Side-chain recognition between a nanobody and an ArsR family regulator

The target was an ArsR family transcriptional regulator from a Planctomycetota bacterium.

Target sequence: MNATQPIPWQSLEKAAECFRVLAHPVRLRIVETVLARRATVGELAEVCELPPAMMSAHLRLMQRCGLLLAEREGRFCHYRAATDCLVDLMTCIRHRFDGEPPPPRKRS

Starting nanobody, numbered sequentially along the chain: QVQLVESGGGLVQAGGSLRLSCAASGSKYPIYDMGWYRQAPGKQRELVAAIIYLIGIKYADSVKGRFTLSRDNAKNTVYLQMNSLKPEDTAVYYCNVYLYRDYWGQGTQVTVSS

Co-folded model of the target and the binder:
């Protein structure tokens, strides 16, 4: 807690980049999932209903900006959240949107 | 952070029953994975039963048909009903939840006498 000093601009730049990465429904689902358990690419692909190659691309992007960690155990690689700050973020999302009624359905 | 309170252990004769409970508190975010592990003297900690997000309930082969895991979502509490207990079930039973990382209870002793 540093209430008397503003956050440095370099830190805000890094934070903005992480938020750009998080601004995607699939990547938010990935965060939700890895907070609940460590998961392999295949498990995450199944949850998000994506081909494994597409899921790997999301995971690499999120890992590169420091949102996820990959952990190897022999042949298997699983992902977990890199920081507990993601718990606070997902808590806020649930409070703001979880109880909101679904939007009206349009044609198709 | 997450705090776990276990209860329900004790001494019981073979063939008897016990019900373990574990209440999780201190989290503003839902806890999806909850369960029980056990550790007997001289052995490694092993899974007994757990609710696993998006998969369902998993049981160790040695307890299938005898133990039943259930959950009260309103109380954030998981229960382990242990029936037909055997001396081999004697162990310290640990509650486990996962949110970002593993959290463990202090453990509760279950002793099954012949």
């Amino acid at each position: 807690m540093n209430a008397t000093q503003p956050i440095p601009w370099q830190s805000l730049e890094k934070a903005a980049e992480c938020f750009r990465v998080l601004a995607h429904p699939v990547r938010l689902r990935i965060v939700e999932t890895v907070l609940a358990r460590r998961a392999t690419v295949g498990e995450l692909a199944e949850v998000c209903e994506l081909p494994p190659a597409m899921m790997s691309a999301h995971l690499r992007l999120m890992q590169r900006c420091g949102l996820l960690l990959a952990e190897r155990e022999g042949r298997f690689c699983h992902y977990r959240a890199a920081t507990d700050c993601l718990v606070d973020l997902m808590t806020c999302i649930r409070h703001r949107f979880d109880g909101e009624p679904p939007p009206p359905r349009k044609r198709s | 952070q997450v705090q776990l309170v276990e209860s329900g252990g004790g001494l019981v004769q073979a063939g008897g029953s016990l019900r373990l409970s574990c209440a999780a508190s201190g989290s503003k975010y839902p806890i999806y994975d909850m369960g029980w592990y056990r550790q007997a003297p001289g052995k490694q900690r092993e899974l007994v039963a757990a609710i696993i997000y998006l998969i369902g309930i998993k049981y160790a082969d040695s307890v299938k048909g005898r133990f039943t895991l259930s959950r009260d979502n309103a109380k954030n509490t998981v229960y382990l009903q242990m029936n037909s207990l055997k001396p081999e079930d004697t162990a310290v039973y640990y509650c486990n939840v996962y949110l970002y990382r593993d959290y463990w209870g202090q453990g509760t002793q279950v002793t099954v006498s012949s």

All structures and binding outcomes described here were computed, not measured.

When arginine was introduced in place of the nanobody's Ser27, the predicted complex was weaker than that of the starting sequence, which remained the working design. Ser27, in CDR1, had made no steady contact with the target, and the mutant could not be placed with confidence. With no known interaction removed, the contacts did not explain the loss.

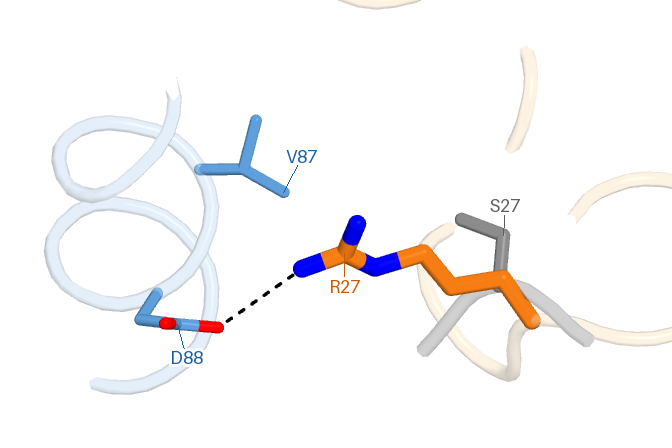
Arginine in place of Ser27, with target Val87 and Asp88; close-ups show the old side chain in gray, the new one in orange and target residues in blue. These views use one predicted model apiece and draw its polar contacts as dashes; a bond that most other predictions lack is treated as absent in the text.

Leucine in place of Asp102 appeared to impair predicted binding severely. This CDR3 aspartate had formed a salt bridge with Arg38, in a loop of the target. No reliable model of the mutant complex emerged, but leucine, though similar in size, has no charge to offer an arginine, and the missing ion pair was a likely cause.

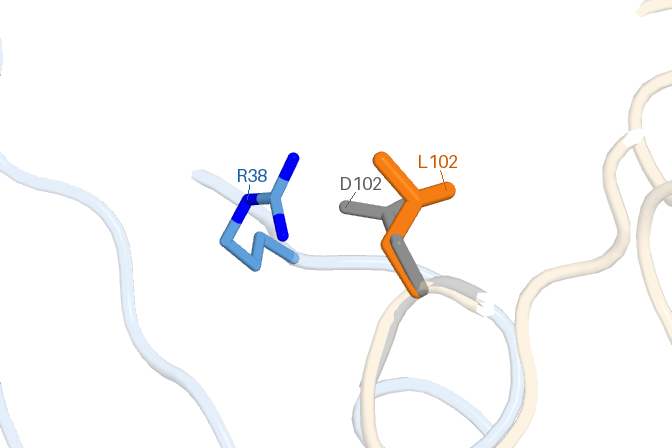
Leucine in place of Asp102, overlaid on the working design's pose, with target Arg38.

The modelled interaction of the mutant with lysine in place of Tyr53 lost much of its strength against the working design. In CDR2, Tyr53 had rested against the target's helical Thr33 and Ala36 and hydrogen-bonded through its backbone to Arg37. The mutant's position was uncertain. A flexible, charged chain was probably a poor substitute for a broad ring on these small residues.

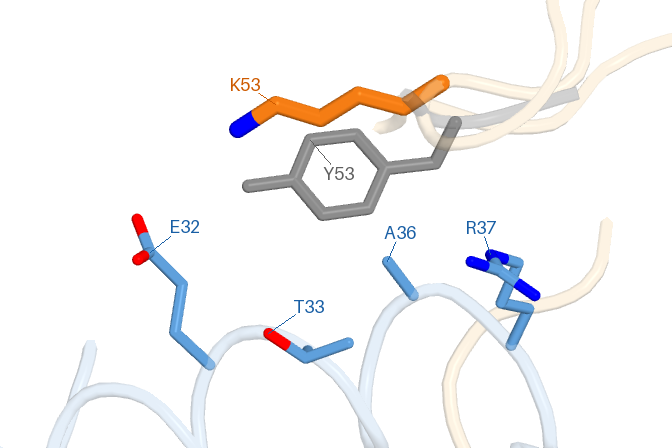
Lysine in place of Tyr53, overlaid on the working design's pose, with target Glu32, Thr33, Ala36 and Arg37.

Following the introduction of glutamine in place of Pro30, predicted binding was reduced. The proline, in CDR1, had lain against the target's Arg94, and no dependable arrangement was found without it. Because proline restricts the backbone, the mutation may have loosened the loop as well as altering that contact.

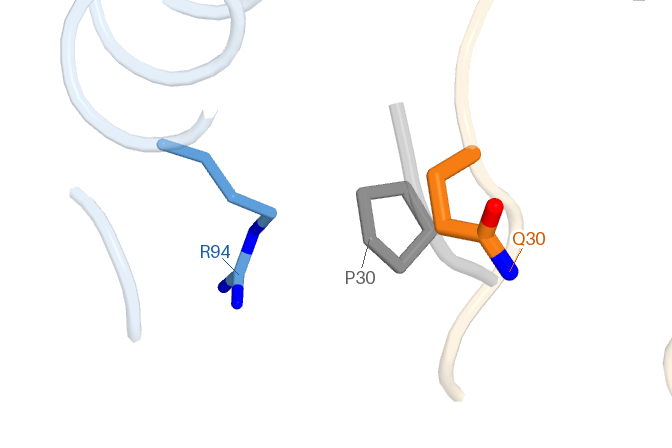
Glutamine in place of Pro30, with target Arg94.

With tryptophan in place of Pro30, affinity was estimated to be far lower than that of the working design. An indole ring can stack on arginine, yet this mutant also lacked a convincing binding geometry. Since both a polar and an aromatic replacement fared poorly, the fit against target Arg94 seemed to depend on proline's compact, rigid shape.

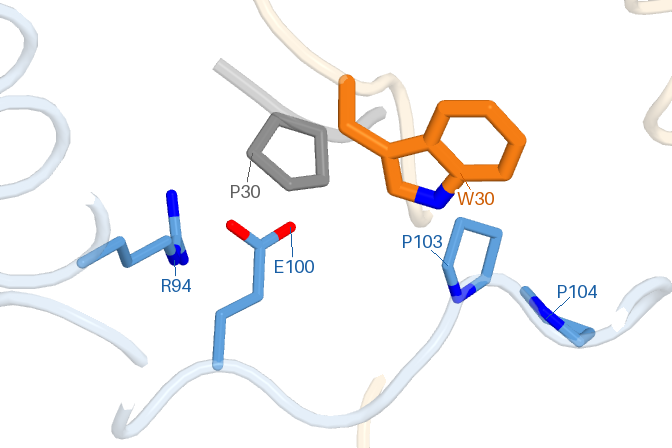
Tryptophan in place of Pro30, with target Arg94, Glu100, Pro103 and Pro104.

When phenylalanine was put in place of Tyr100, the computed complex was much weaker. This CDR3 tyrosine had shared a backbone-to-backbone hydrogen bond with the target's Leu35 and packed against Leu35 and the stretch from Ala81 to Asp84. The mutant could not be positioned reliably. Only a hydroxyl had been removed, which suggested that the ring's polar tip mattered, although the starting contacts showed no hydrogen bond to account for it.

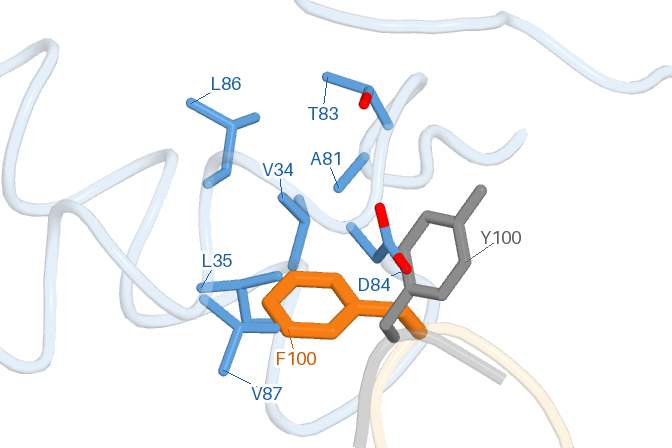
Phenylalanine in place of Tyr100, overlaid on the working design's pose, with target residues including Leu35, Ala81, Thr83 and Asp84.

Proline in place of Tyr98 appeared to impair modelled binding greatly. From CDR3, Tyr98 had covered target residues Leu35, Ala36, Arg37 and Arg38, where a helix gives way to a loop. The models did not establish how the mutant bound. Proline removes the aromatic surface and can also distort the backbone, and either effect could have been responsible.

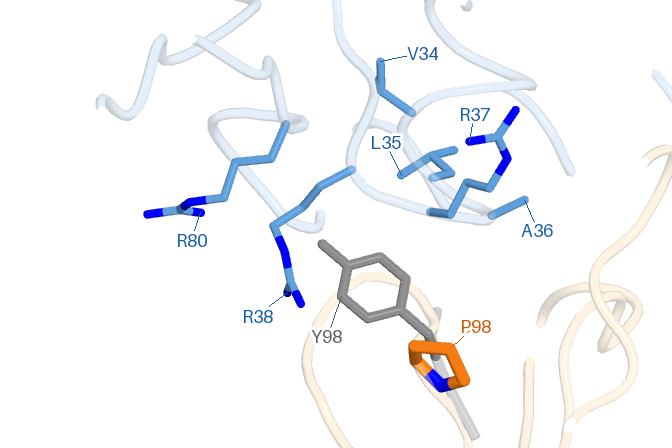
Proline in place of Tyr98, overlaid on the working design's pose, with target Val34 to Arg38 and Arg80.

The predicted interaction of the mutant with glycine in place of Asp102 fell far below that of the working design, and no trustworthy structure was obtained. Glycine, like leucine, cannot form the salt bridge to target Arg38. As it has no side chain to cause crowding, the result pointed toward the missing carboxylate as the shared problem.

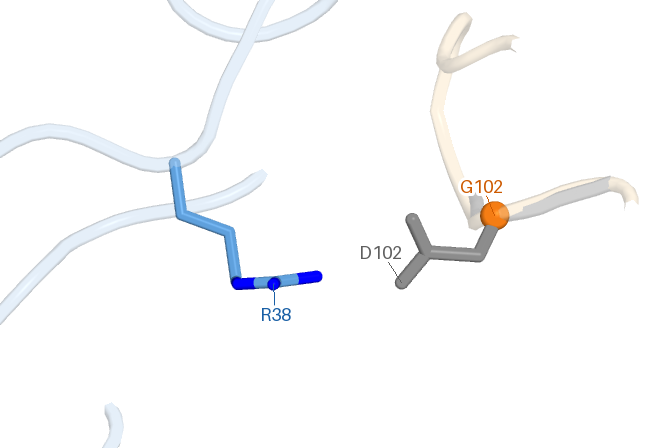
Glycine in place of Asp102, overlaid on the working design's pose, with target Arg38.

Following the substitution of lysine in place of Asp102, computed binding was reduced. The mutation reversed the charge that had paired with target Arg38 and left the binding mode unresolved. All three replacements were consistent with a need for the salt bridge, although charge alone did not explain why lysine cost less than the neutral residues.

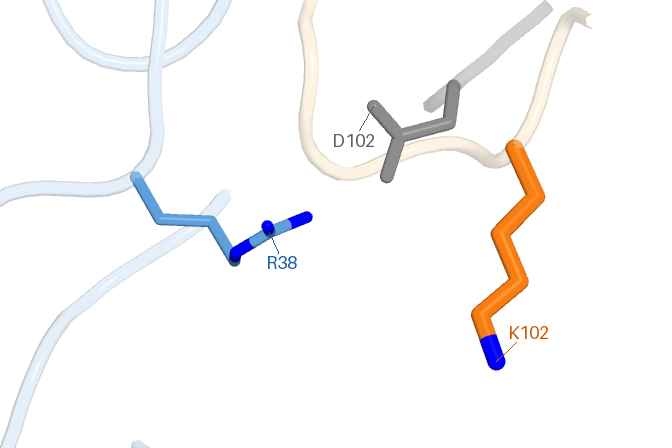
Lysine in place of Asp102, overlaid on the working design's pose, with target Arg38.

The affinity of the mutant with serine in place of Tyr100 was estimated to be much lower than that of the working design. Its placement was again uncertain. Serine keeps a hydroxyl but is too short to span the target surface from Leu35 to Asp84. Taken with phenylalanine, this implied that the site needed the ring and hydroxyl together.

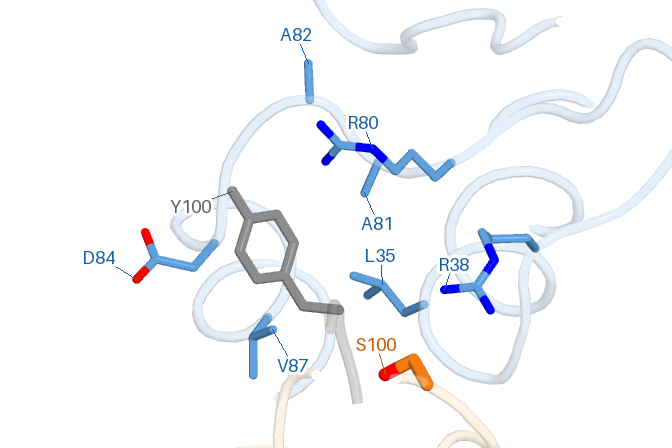
Serine in place of Tyr100, overlaid on the working design's pose, with target residues including Leu35, Ala81, Ala82 and Asp84.

When serine was introduced in place of Leu54, the predicted complex was far weaker. The CDR2 leucine had made a hydrophobic contact with Val47, on a helix of the target. No well-defined complex was found for the mutant, but a small polar side chain would presumably have left that valine poorly covered.

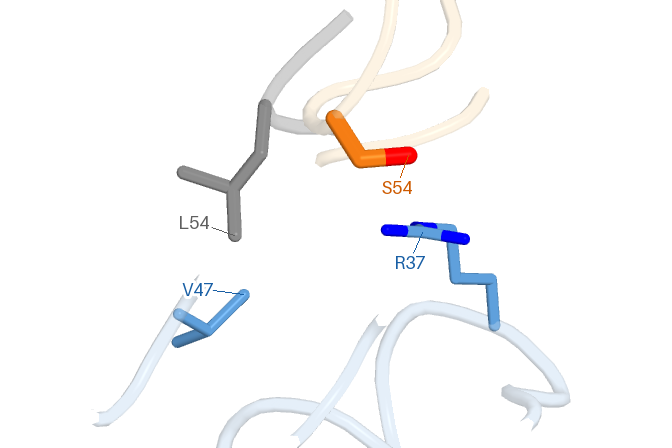
Serine in place of Leu54, overlaid on the working design's pose, with target Arg37 and Val47.

Arginine in place of Ile55 appeared to improve predicted binding. The isoleucine, in CDR2, had only grazed the target's Arg37, whereas the longer, positively charged arginine formed a salt bridge with target Glu46. Elsewhere, nanobody Tyr53 gained packing against Arg37, and nanobody Tyr32 lost contact with target Ala36. Exchanging a marginal contact for an ion pair probably supplied the benefit, and this mutant became the working design.

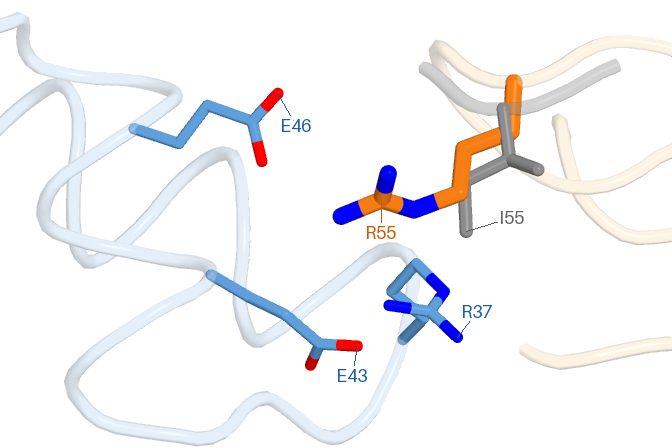
Arginine in place of Ile55, with target Arg37, Glu43 and Glu46.

The modelled interaction of the mutant with phenylalanine in place of Tyr53 lost strength against the new working design. Tyrosine had packed on target Thr33, Ala36 and Arg37; phenylalanine kept the first two but touched Glu32 instead of Arg37. In the rest of the nanobody, Tyr32 regained target Ala36 while Tyr100 lost target Ala82. The hydroxyl may have helped to orient the ring, and the mutation was not kept.

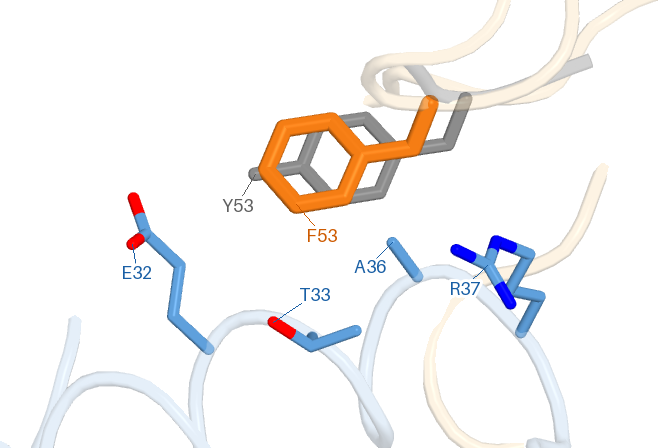
Phenylalanine in place of Tyr53, with target Glu32, Thr33, Ala36 and Arg37.

Following the introduction of arginine in place of Ser27, this time alongside Arg55, predicted binding was enhanced. Where serine had made no lasting contact, arginine lay against the target's Val87 and formed a salt bridge with Asp88 on the same helix. Nanobody Tyr32 also recovered its contact with target Ala36. Arginine suits such a site, with an aliphatic stem for the valine and a charged tip for the aspartate. The same mutation had been unfavorable in the starting sequence, so its value seemed to depend on Arg55, for reasons the contacts did not reveal. Both arginines were carried forward.

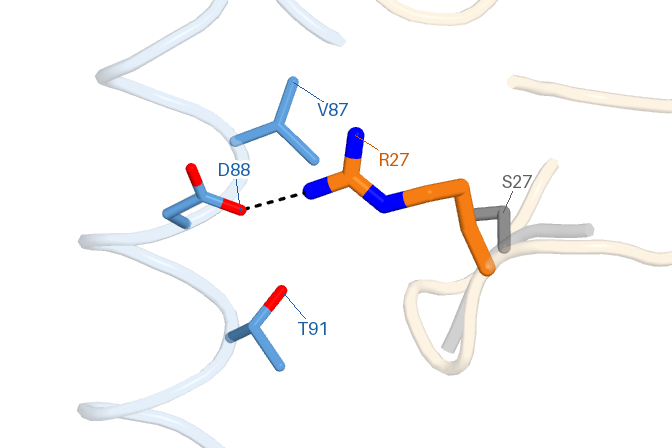
Arginine in place of Ser27 in the design carrying Arg55, with target Val87, Asp88 and Thr91.

With threonine in place of Asp33, affinity was estimated to be higher than that of the working design. The CDR1 aspartate had packed against target Arg37 and formed a salt bridge with it; threonine instead hydrogen-bonded to the backbone of target Ala36. Nanobody Tyr32 gained a hydrogen bond to target Arg94, while nanobody Arg55 came close to the like-charged Arg37. A neutral side chain is less costly to strip of water than a carboxylate, which may have helped offset the lost ion pair. Threonine joined the working design.

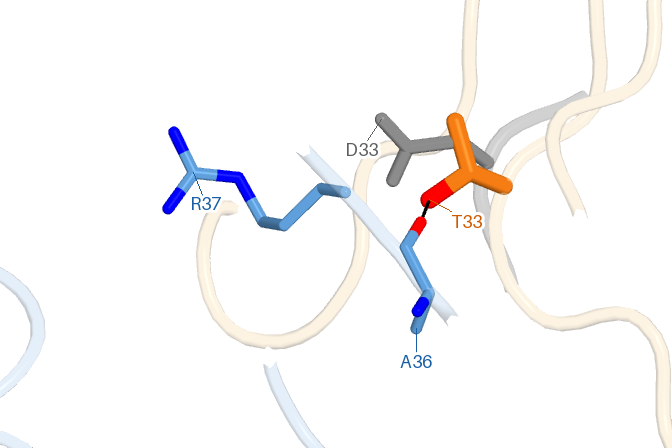
Threonine in place of Asp33, with target Ala36 and Arg37.

When serine was put in place of the nanobody's new Thr33, the computed complex was weaker. Serine retained the hydrogen bond to the backbone of target Ala36, and nanobody Tyr100 even gained one to the backbone of target Ala82, so the contacts did not account for the decline. Threonine's extra methyl group may have filled space or steadied the hydroxyl. Threonine was retained.

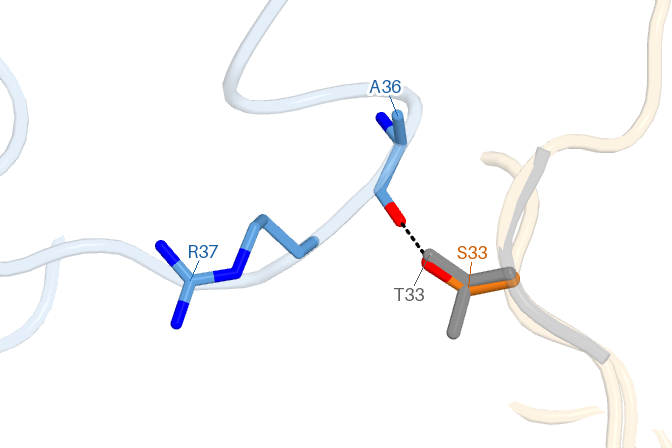
Serine in place of the nanobody's Thr33, with target Ala36 and Arg37.

Histidine in place of Ile52 appeared to impair predicted binding. The CDR2 isoleucine had packed against target Arg37, whereas histidine made no persistent contact with the target. A branched aliphatic group probably fitted against the arginine better than a flat, polar ring, and the isoleucine stayed.

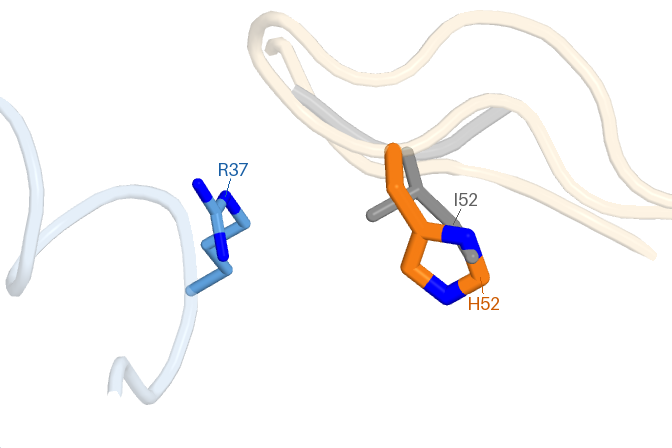
Histidine in place of Ile52, with target Arg37.

The best design overall carried arginine in place of Ser27, threonine in place of Asp33 and arginine in place of Ile55. It was predicted to bind far better than the starting nanobody, with moderate confidence in the modelled interface. In this model, Arg55 paired with target Glu43 rather than Glu46, so its exact partner was uncertain.

Final nanobody: QVQLVESGGGLVQAGGSLRLSCAASGRKYPIYTMGWYRQAPGKQRELVAAIIYLRGIKYADSVKGRFTLSRDNAKNTVYLQMNSLKPEDTAVYYCNVYLYRDYWGQGTQVTVSS

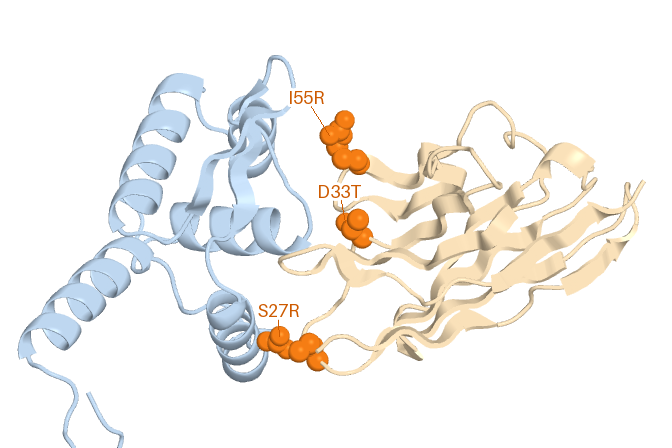
The whole final complex, with the target in pale blue, the nanobody in pale orange and side chains that differ from the start as orange spheres.

The predictions favored an interface built around the target's segment from Thr33 to Arg38. On the nanobody, this called for tyrosines at 53 and 98, isoleucine at 52 against target Arg37, threonine at 33 for the backbone of target Ala36, and aspartate at 102 for target Arg38. Nanobody Tyr100 linked this segment to the target's Ala81 to Asp84, and nanobody Leu54 covered target Val47. Along the target helix from Val87 to Arg94, proline was preferred at nanobody position 30; the nanobody's Tyr29, Tyr32 and Leu99 also made contact there but were never varied. Arginine was favored at 55, within reach of the target's glutamates, and at 27, beside target Asp88, though the latter helped only once Arg55 was present.

The models disfavored removing the negative charge at nanobody position 102, replacing the tyrosines at 53, 98 or 100, exchanging Pro30, or putting polar residues at 52 and 54. Even trimming a hydroxyl from Tyr53 or Tyr100, or a methyl from the nanobody's Thr33, lowered predicted binding. Salt bridges were not uniformly favored: the one to target Arg38 appeared to be needed, whereas the one to target Arg37 was better exchanged for threonine's hydrogen bond.